Client: A helix-borne glutamate, salt-bridged to our nanobody, stands out at this site on a bacterial DUF1330 domain-containing protein.

The target is: MVFITNLIYINPGQEQVFDEFEKIAIPIMSKYKGKMLARIRPGKDAFIEQSIESPYEIHLGEFESEEDFNAFLKDDERKQFLHLKEKAIRSTVLVTGRRAGI

The starting nanobody is: EVQLVESGGGLVQPGRSLTLSCAASGFTVSDYTVGWYRQAPGKQRELVAAIFSEYISYADSVKGRFTISRDNAKNSIYLQMNSLRPEDTALYYCARRNIKGFPYSQVWGQGTQVTVSS

Predicted starting complex, target first:
Amino acid sequence: MVFITNLIYINPGQEQVFDEFEKIAIPIMSKYKGKMLARIRPGKDAFIEQSIESPYEIHLGEFESEEDFNAFLKDDERKQFLHLKEKAIRSTVLVTGRRAGI
Amino acid sequence: EVQLVESGGGLVQPGRSLTLSCAASGFTVSDYTVGWYRQAPGKQRELVAAIFSEYISYADSVKGRFTISRDNAKNSIYLQMNSLRPEDTALYYCARRNIKGFPYSQVWGQGTQVTVSS
Repeated sequence: MVFITNLIYINPGQEQVFDEFEKIAIPIMSKYKGKMLARIRPGKDAFIEQSIESPYEIHLGEFESEEDFNAFLKDDERKQFLHLKEKAIRSTVLVTGRRAGI
Repeated sequence: EVQLVESGGGLVQPGRSLTLSCAASGFTVSDYTVGWYRQAPGKQRELVAAIFSEYISYADSVKGRFTISRDNAKNSIYLQMNSLRPEDTALYYCARRNIKGFPYSQVWGQGTQVTVSS
């Protein structure tokens, strides 16, 4: 089991393009045994303590394996719409890991 | 009963043009991602072109030569194929896939054969 945390920073004014890309990309996770556990768009008051720039969205996801996650990233439909991602997303902080405390 | 029916395939010479049509029933094409896939003998099915909302995508191998379009009034999508090459020979499928809900799901047509041969 691979857990994904993605902090997403978008280009100013590209909120609609980002939303349209996510409509394409998020369902594709299920082709590769992935799940979106949480998709969070934090408001101004969401951060109690903060040392990072405020992300536009935070995604918590999981895949059964790293191979599944890598296959998701290489999906043909996702790749063909990557120009939307590049237009909308300025940068991300992507962390992958395993469940701790089991 | 969701259906996608392709037409317009055939045998054409290299450099010629062909238009594929896909008539959809049981759903509204503008509510989904709809597109064209192709499968050549011995190869995996590949996405050729897709349309979603106002956004269009093309595979690199067909960019500049193929044009996807959607006619909402006829509930149909089209693939205009120009400057055809032998490597475009394949069975071409129309498909839709969901943009709302989870998990990913697709509905396919039966396919129409395009053969490009000198």

Consultant: That is target E77, numbering each chain sequentially rather than by an antibody scheme. Every structure and effect on binding here comes from computation, not experiment.

Client: Taking the start as our working design, does A50Y in the binder reduce binding?

Consultant: Yes, it reduces predicted binding. A50 in CDR2 rests against target F81, and tyrosine probably needs more room than that spot offers. The variant has no reliable pose, so crowding is only an inference.

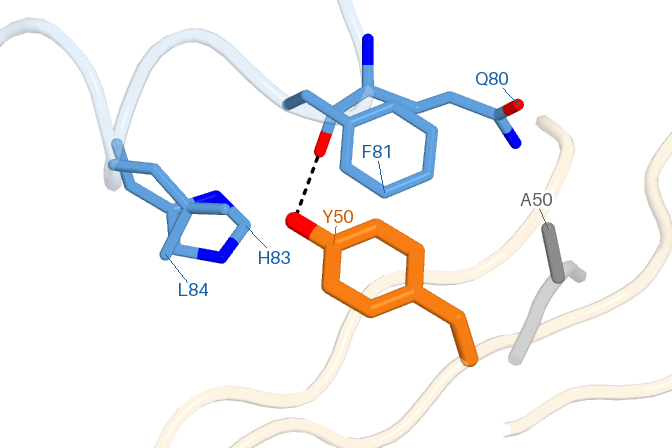
A50Y, with the old side chain gray, the new one orange, and target Q80, F81, H83 and L84 blue. These views use one predicted model apiece and draw its polar contacts as dashes; only those that persist from model to model count as bonds in the text.

Client: Does S57I cost us anything?

Consultant: Yes, some predicted binding is lost. S57 in CDR2 hydrogen-bonds to target Q80 and lies against Q80 and F81. Isoleucine's contacts are uncertain, but its branched side chain may be too bulky here.

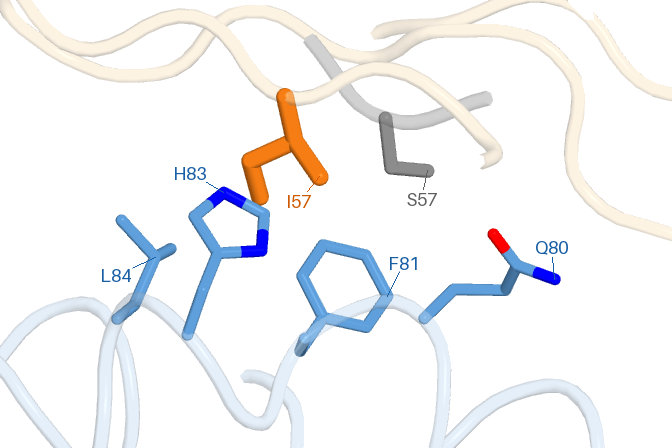
S57I with target Q80, F81, H83 and L84.

Client: With Y58I, would the complex be more or less stable?

Consultant: About equally stable in the model, so Y58 stays. Either side chain at this CDR2 position only grazes target Q80, leaving little to gain or lose.

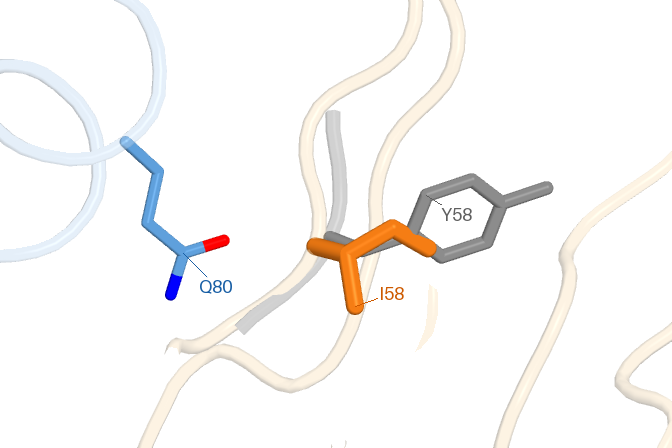
Y58I with target Q80.

Client: Is the R97G variant a stronger or weaker binder than the working design?

Consultant: Weaker, by prediction. R97 in CDR3 forms the salt bridge with target E77, lies along I24, and hydrogen-bonds to the backbone of K23 and I24. The variant's placement is uncertain, but glycine has no side chain for any of those jobs.

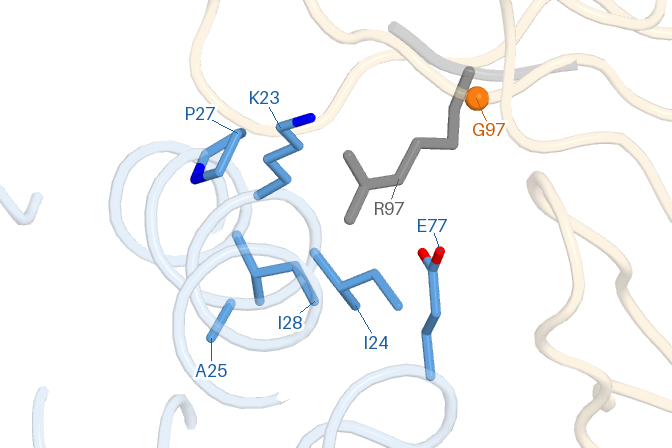
R97G, laid onto the earlier design's pose, with target K23, I24 and E77.

Client: Does Y104T reduce binding?

Consultant: Yes, it is predicted to. Y104 in CDR3 sits against target P27, I28 and K31, with a hydrogen bond to E77 and a backbone hydrogen bond to S30. No dependable pose emerges for threonine, which is probably too short to span that surface.

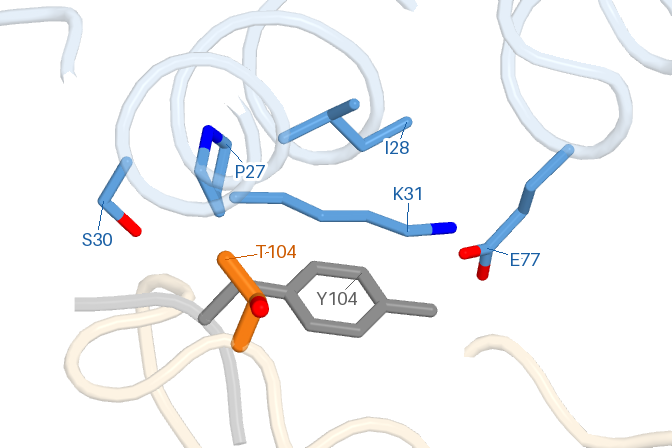
Y104T with target P27, I28, S30, K31 and E77.

Client: Is there a cost to A59S?

Consultant: No cost; predicted binding holds, and we keep A59. This CDR2 residue scarcely reaches target Q80 before or after, so the added hydroxyl seems to find no useful partner.

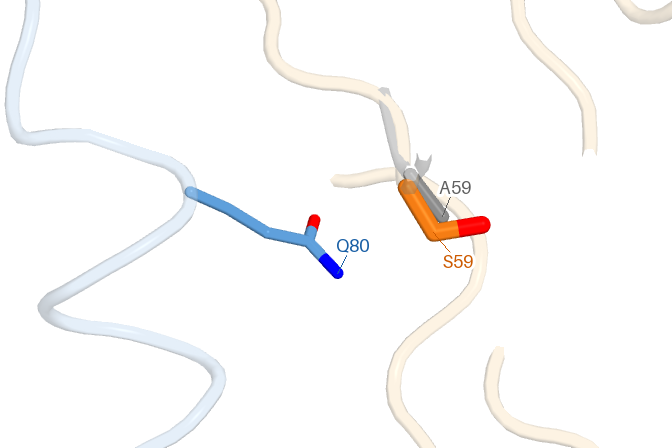
A59S with target Q80.

Client: If Y104W went in, would the complex be more or less stable?

Consultant: Less stable, as modelled, and without a trustworthy pose. Tryptophan is still aromatic, but it is wider and lacks tyrosine's hydroxyl. The site may need both a ring that fits by target P27 and I28 and a group that reaches E77.

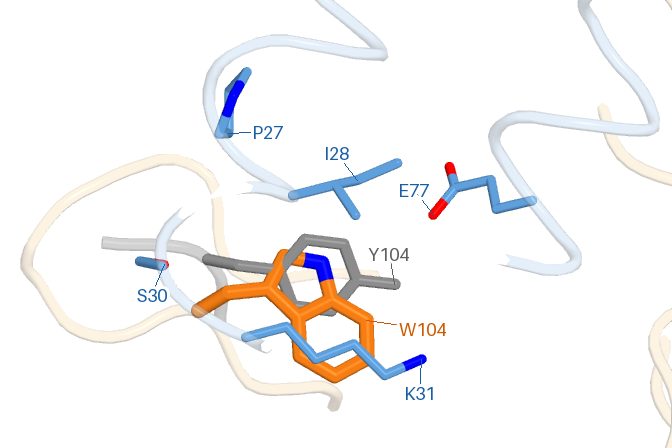
Y104W with target P27, I28, S30, K31 and E77.

Client: Is the S57G variant stronger or weaker?

Consultant: Stronger in the prediction, and it becomes the working design. Glycine gives up the hydrogen bond to target Q80 and only brushes Q80, F81 and H83, yet binder Y55 gains contact with target F81. Removing the side chain may let CDR2 settle better against the helix, which would also fit the isoleucine result.

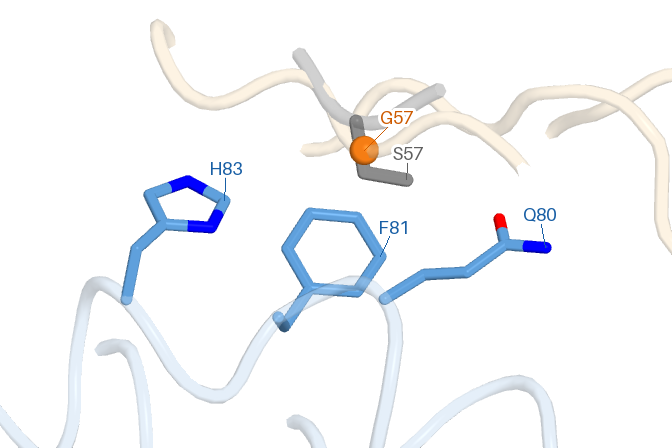
S57G with target Q80, F81 and H83.

Client: With G57 in place, does R97D reduce binding?

Consultant: Yes, predicted binding falls sharply. Here R97 still pairs with target E77 and hydrogen-bonds to the I24 backbone. Aspartate cannot be placed reliably, but it is much shorter, and its negative charge would probably repel E77.

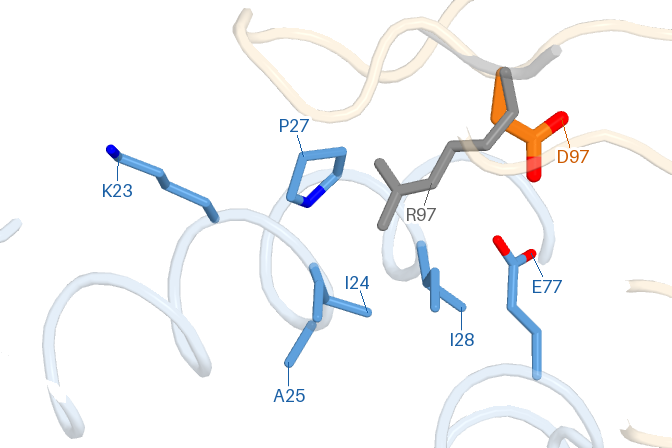
R97D with target K23, I24 and E77.

Client: Does N98I cost us anything?

Consultant: Yes, a great deal of predicted binding. N98 in CDR3 hardly meets target P27, and the variant has no settled pose, so contacts don't explain the loss. Asparagine might support the shape of the loop.

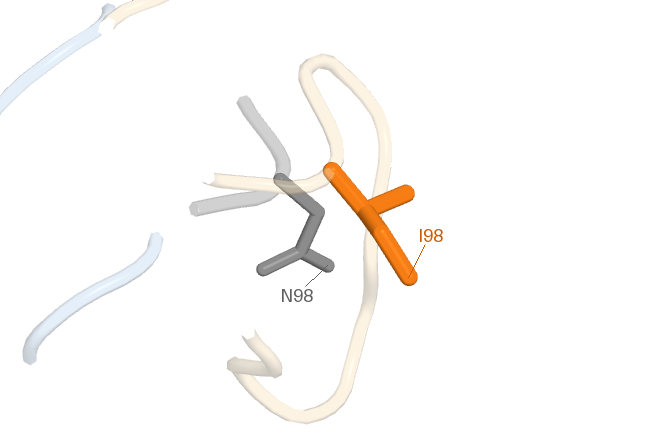
N98I, with no target residue close enough to be drawn.

Client: Would Y104D make the complex more or less stable?

Consultant: Far less stable, by prediction. Its contacts are unresolved, but aspartate has no ring to cover target P27, I28 and K31. It would also put a negative charge where tyrosine offers a hydrogen bond to the acidic E77.

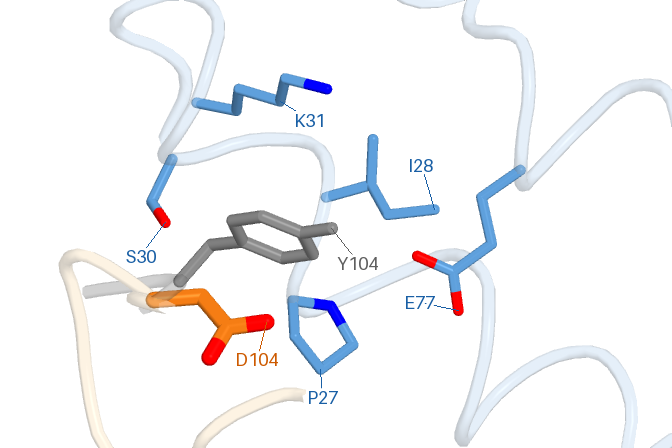
Y104D, laid onto the earlier design's pose, with target P27, I28, K31 and E77.

Client: Is R97Y stronger or weaker than the working design?

Consultant: Much weaker in the model, with no clear pose. Tyrosine is large but uncharged and cannot form the salt bridge with target E77. Bulk alone appears to be no substitute for arginine.

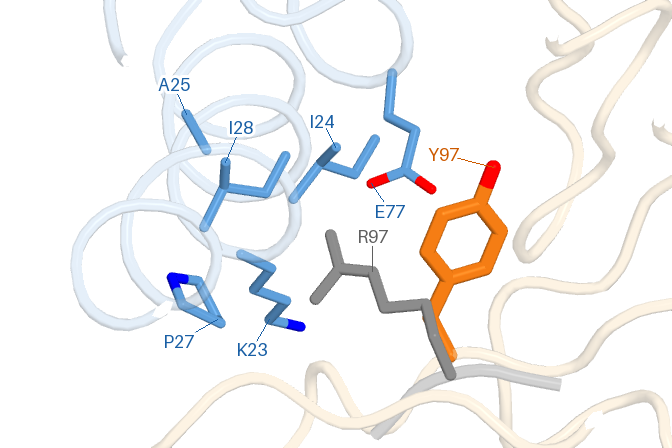
R97Y with target K23, I24 and E77.

Client: Does T33P reduce binding?

Consultant: No, predicted binding holds, and the replacement is not carried forward. Threonine and proline at this CDR1 position both just skim target E77; perhaps neither reaches far enough to matter.

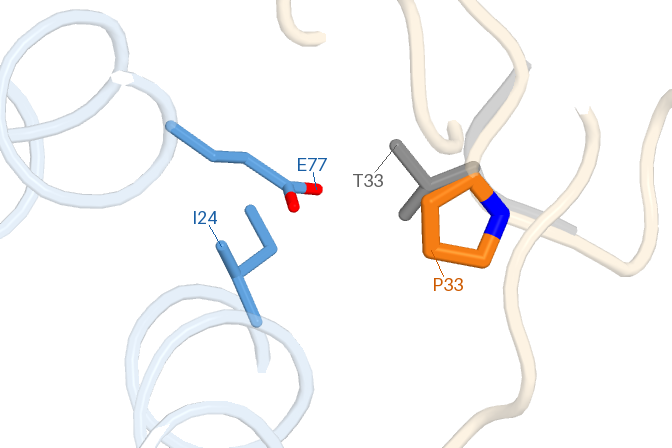
T33P with target I24 and E77.

Client: Do we lose anything with R97K?

Consultant: Yes, the predicted loss is large, although the positive charge remains. The pose is uncertain, but lysine's single amine probably cannot match arginine's broad guanidinium group in engaging target E77 and the I24 backbone together.

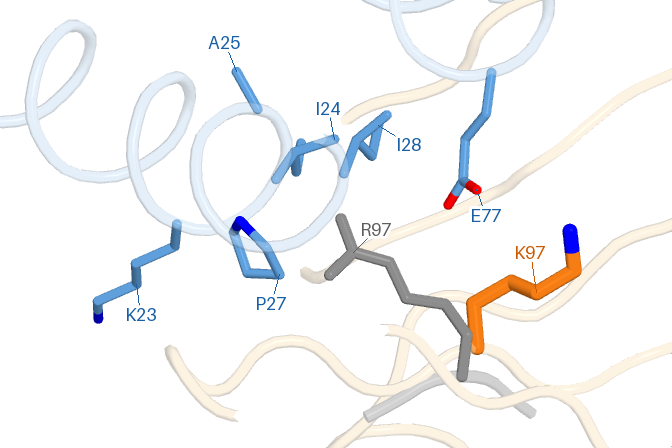
R97K with target K23, I24 and E77.

Client: If G57T went in, would the complex be more or less stable?

Consultant: Much less stable, as computed. Glycine sits lightly beside target Q80, F81 and H83, whereas threonine yields no reliable arrangement. Like isoleucine, it branches next to the backbone, which again suggests a shortage of room.

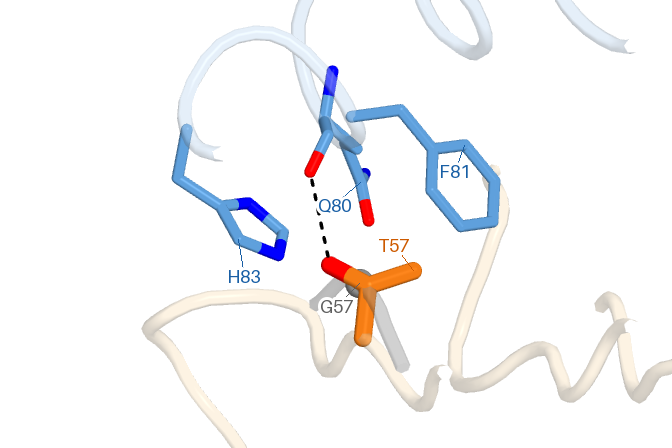
G57T with target Q80, F81 and H83.

Client: Is the Y55P variant stronger or weaker?

Consultant: Far weaker, by prediction. Y55 in CDR2 covers target E20, F81 and L84. Where proline would sit is unclear, but it removes the aromatic surface and may also distort the loop.

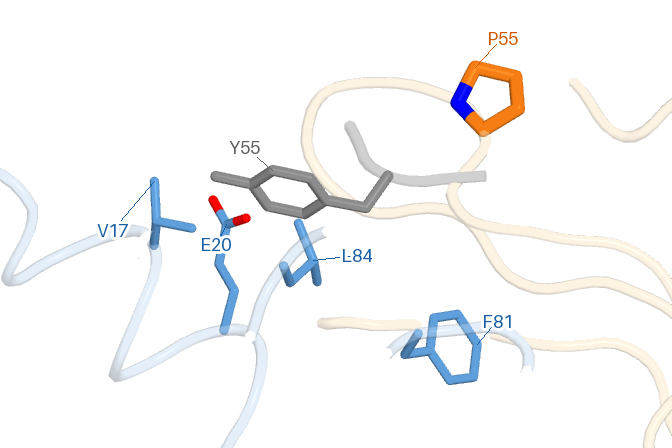
Y55P with target V17, E20, F81 and L84.

Client: Does F102W reduce binding?

Consultant: No, it greatly increases predicted binding and joins the working design. Going into this trial, F102 in CDR3 contacts target I26 and P27. Tryptophan keeps both and adds S30 and K35, so its larger ring system seems to suit this patch where helix meets strand.

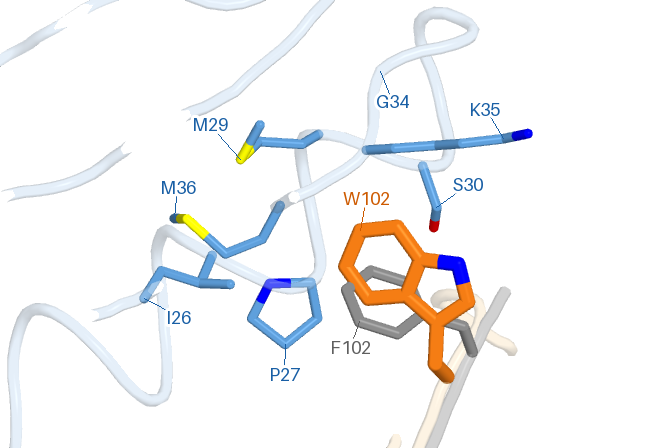
F102W with target I26, P27, S30 and K35.

Client: Does T33L cost us anything?

Consultant: No, it brings a large predicted gain, and we keep it. Where threonine only skims target E77, leucine nestles against I24, E77 and F81. Binder I99 also gains contact with target I24, while binder F52 loses its contact with target E20. Leucine plausibly fills a largely hydrophobic gap that threonine and proline leave open.

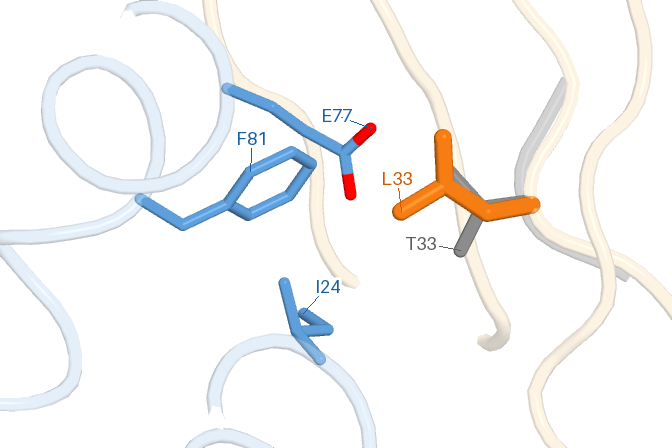
T33L with target I24, E77 and F81.

Client: Would W102Y make the complex more or less stable?

Consultant: Less stable in the model, so W102 stays. Tryptophan now spreads over target I26, P27, M29, S30 and K35. Tyrosine retains only S30 and adds a hydrogen bond to the G34 backbone, which apparently does not repay the lost packing.

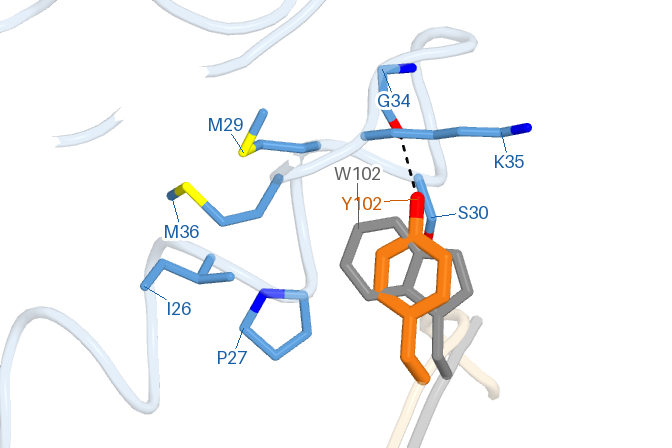
W102Y with target I26, P27, M29, S30, G34 and K35.

Client: Which design comes out best overall?

Consultant: The one carrying T33L, S57G and F102W. It is predicted to bind far better than the start, and its interface is modelled with confidence.

Its sequence is: EVQLVESGGGLVQPGRSLTLSCAASGFTVSDYLVGWYRQAPGKQRELVAAIFSEYIGYADSVKGRFTISRDNAKNSIYLQMNSLRPEDTALYYCARRNIKGWPYSQVWGQGTQVTVSS

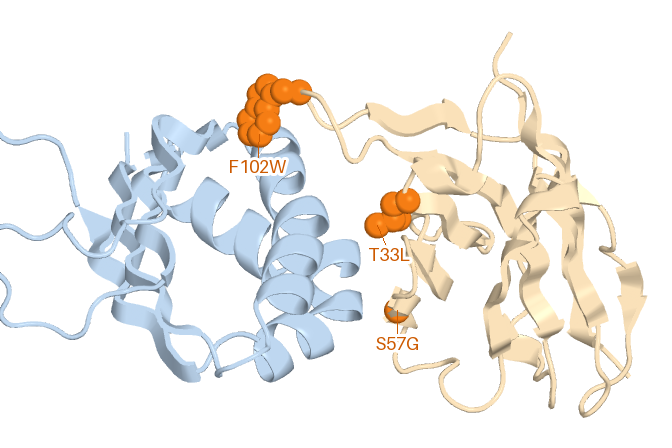
The whole final complex, with the target pale blue, the binder pale orange, and the side chains that differ from the start as orange spheres.

Client: What does this target want from a binder?

Consultant: The predictions favor hydrophobic and aromatic coverage of its helices around specific polar contacts to target E77. In the binder, that means arginine at 97 to link target E77 with the I24 backbone, and tyrosine at 104 to hydrogen-bond to E77 while covering P27, I28 and K31. They also favor binder L33 between target I24 and F81, binder Y55 over target E20, F81 and L84, and binder W102 across the patch from target I26 to K35.

Near target Q80 and F81, small binder residues fare best: alanine at 50 and glycine at 57. Binder positions 58 and 59 tolerate the replacements tried. The predictions argue against bulk at 50 or 57, proline at 55, isoleucine at 98, smaller rings at 102 and negative charge at 97 or 104. Even the conservative-looking R97K and Y104W are expected to weaken binding.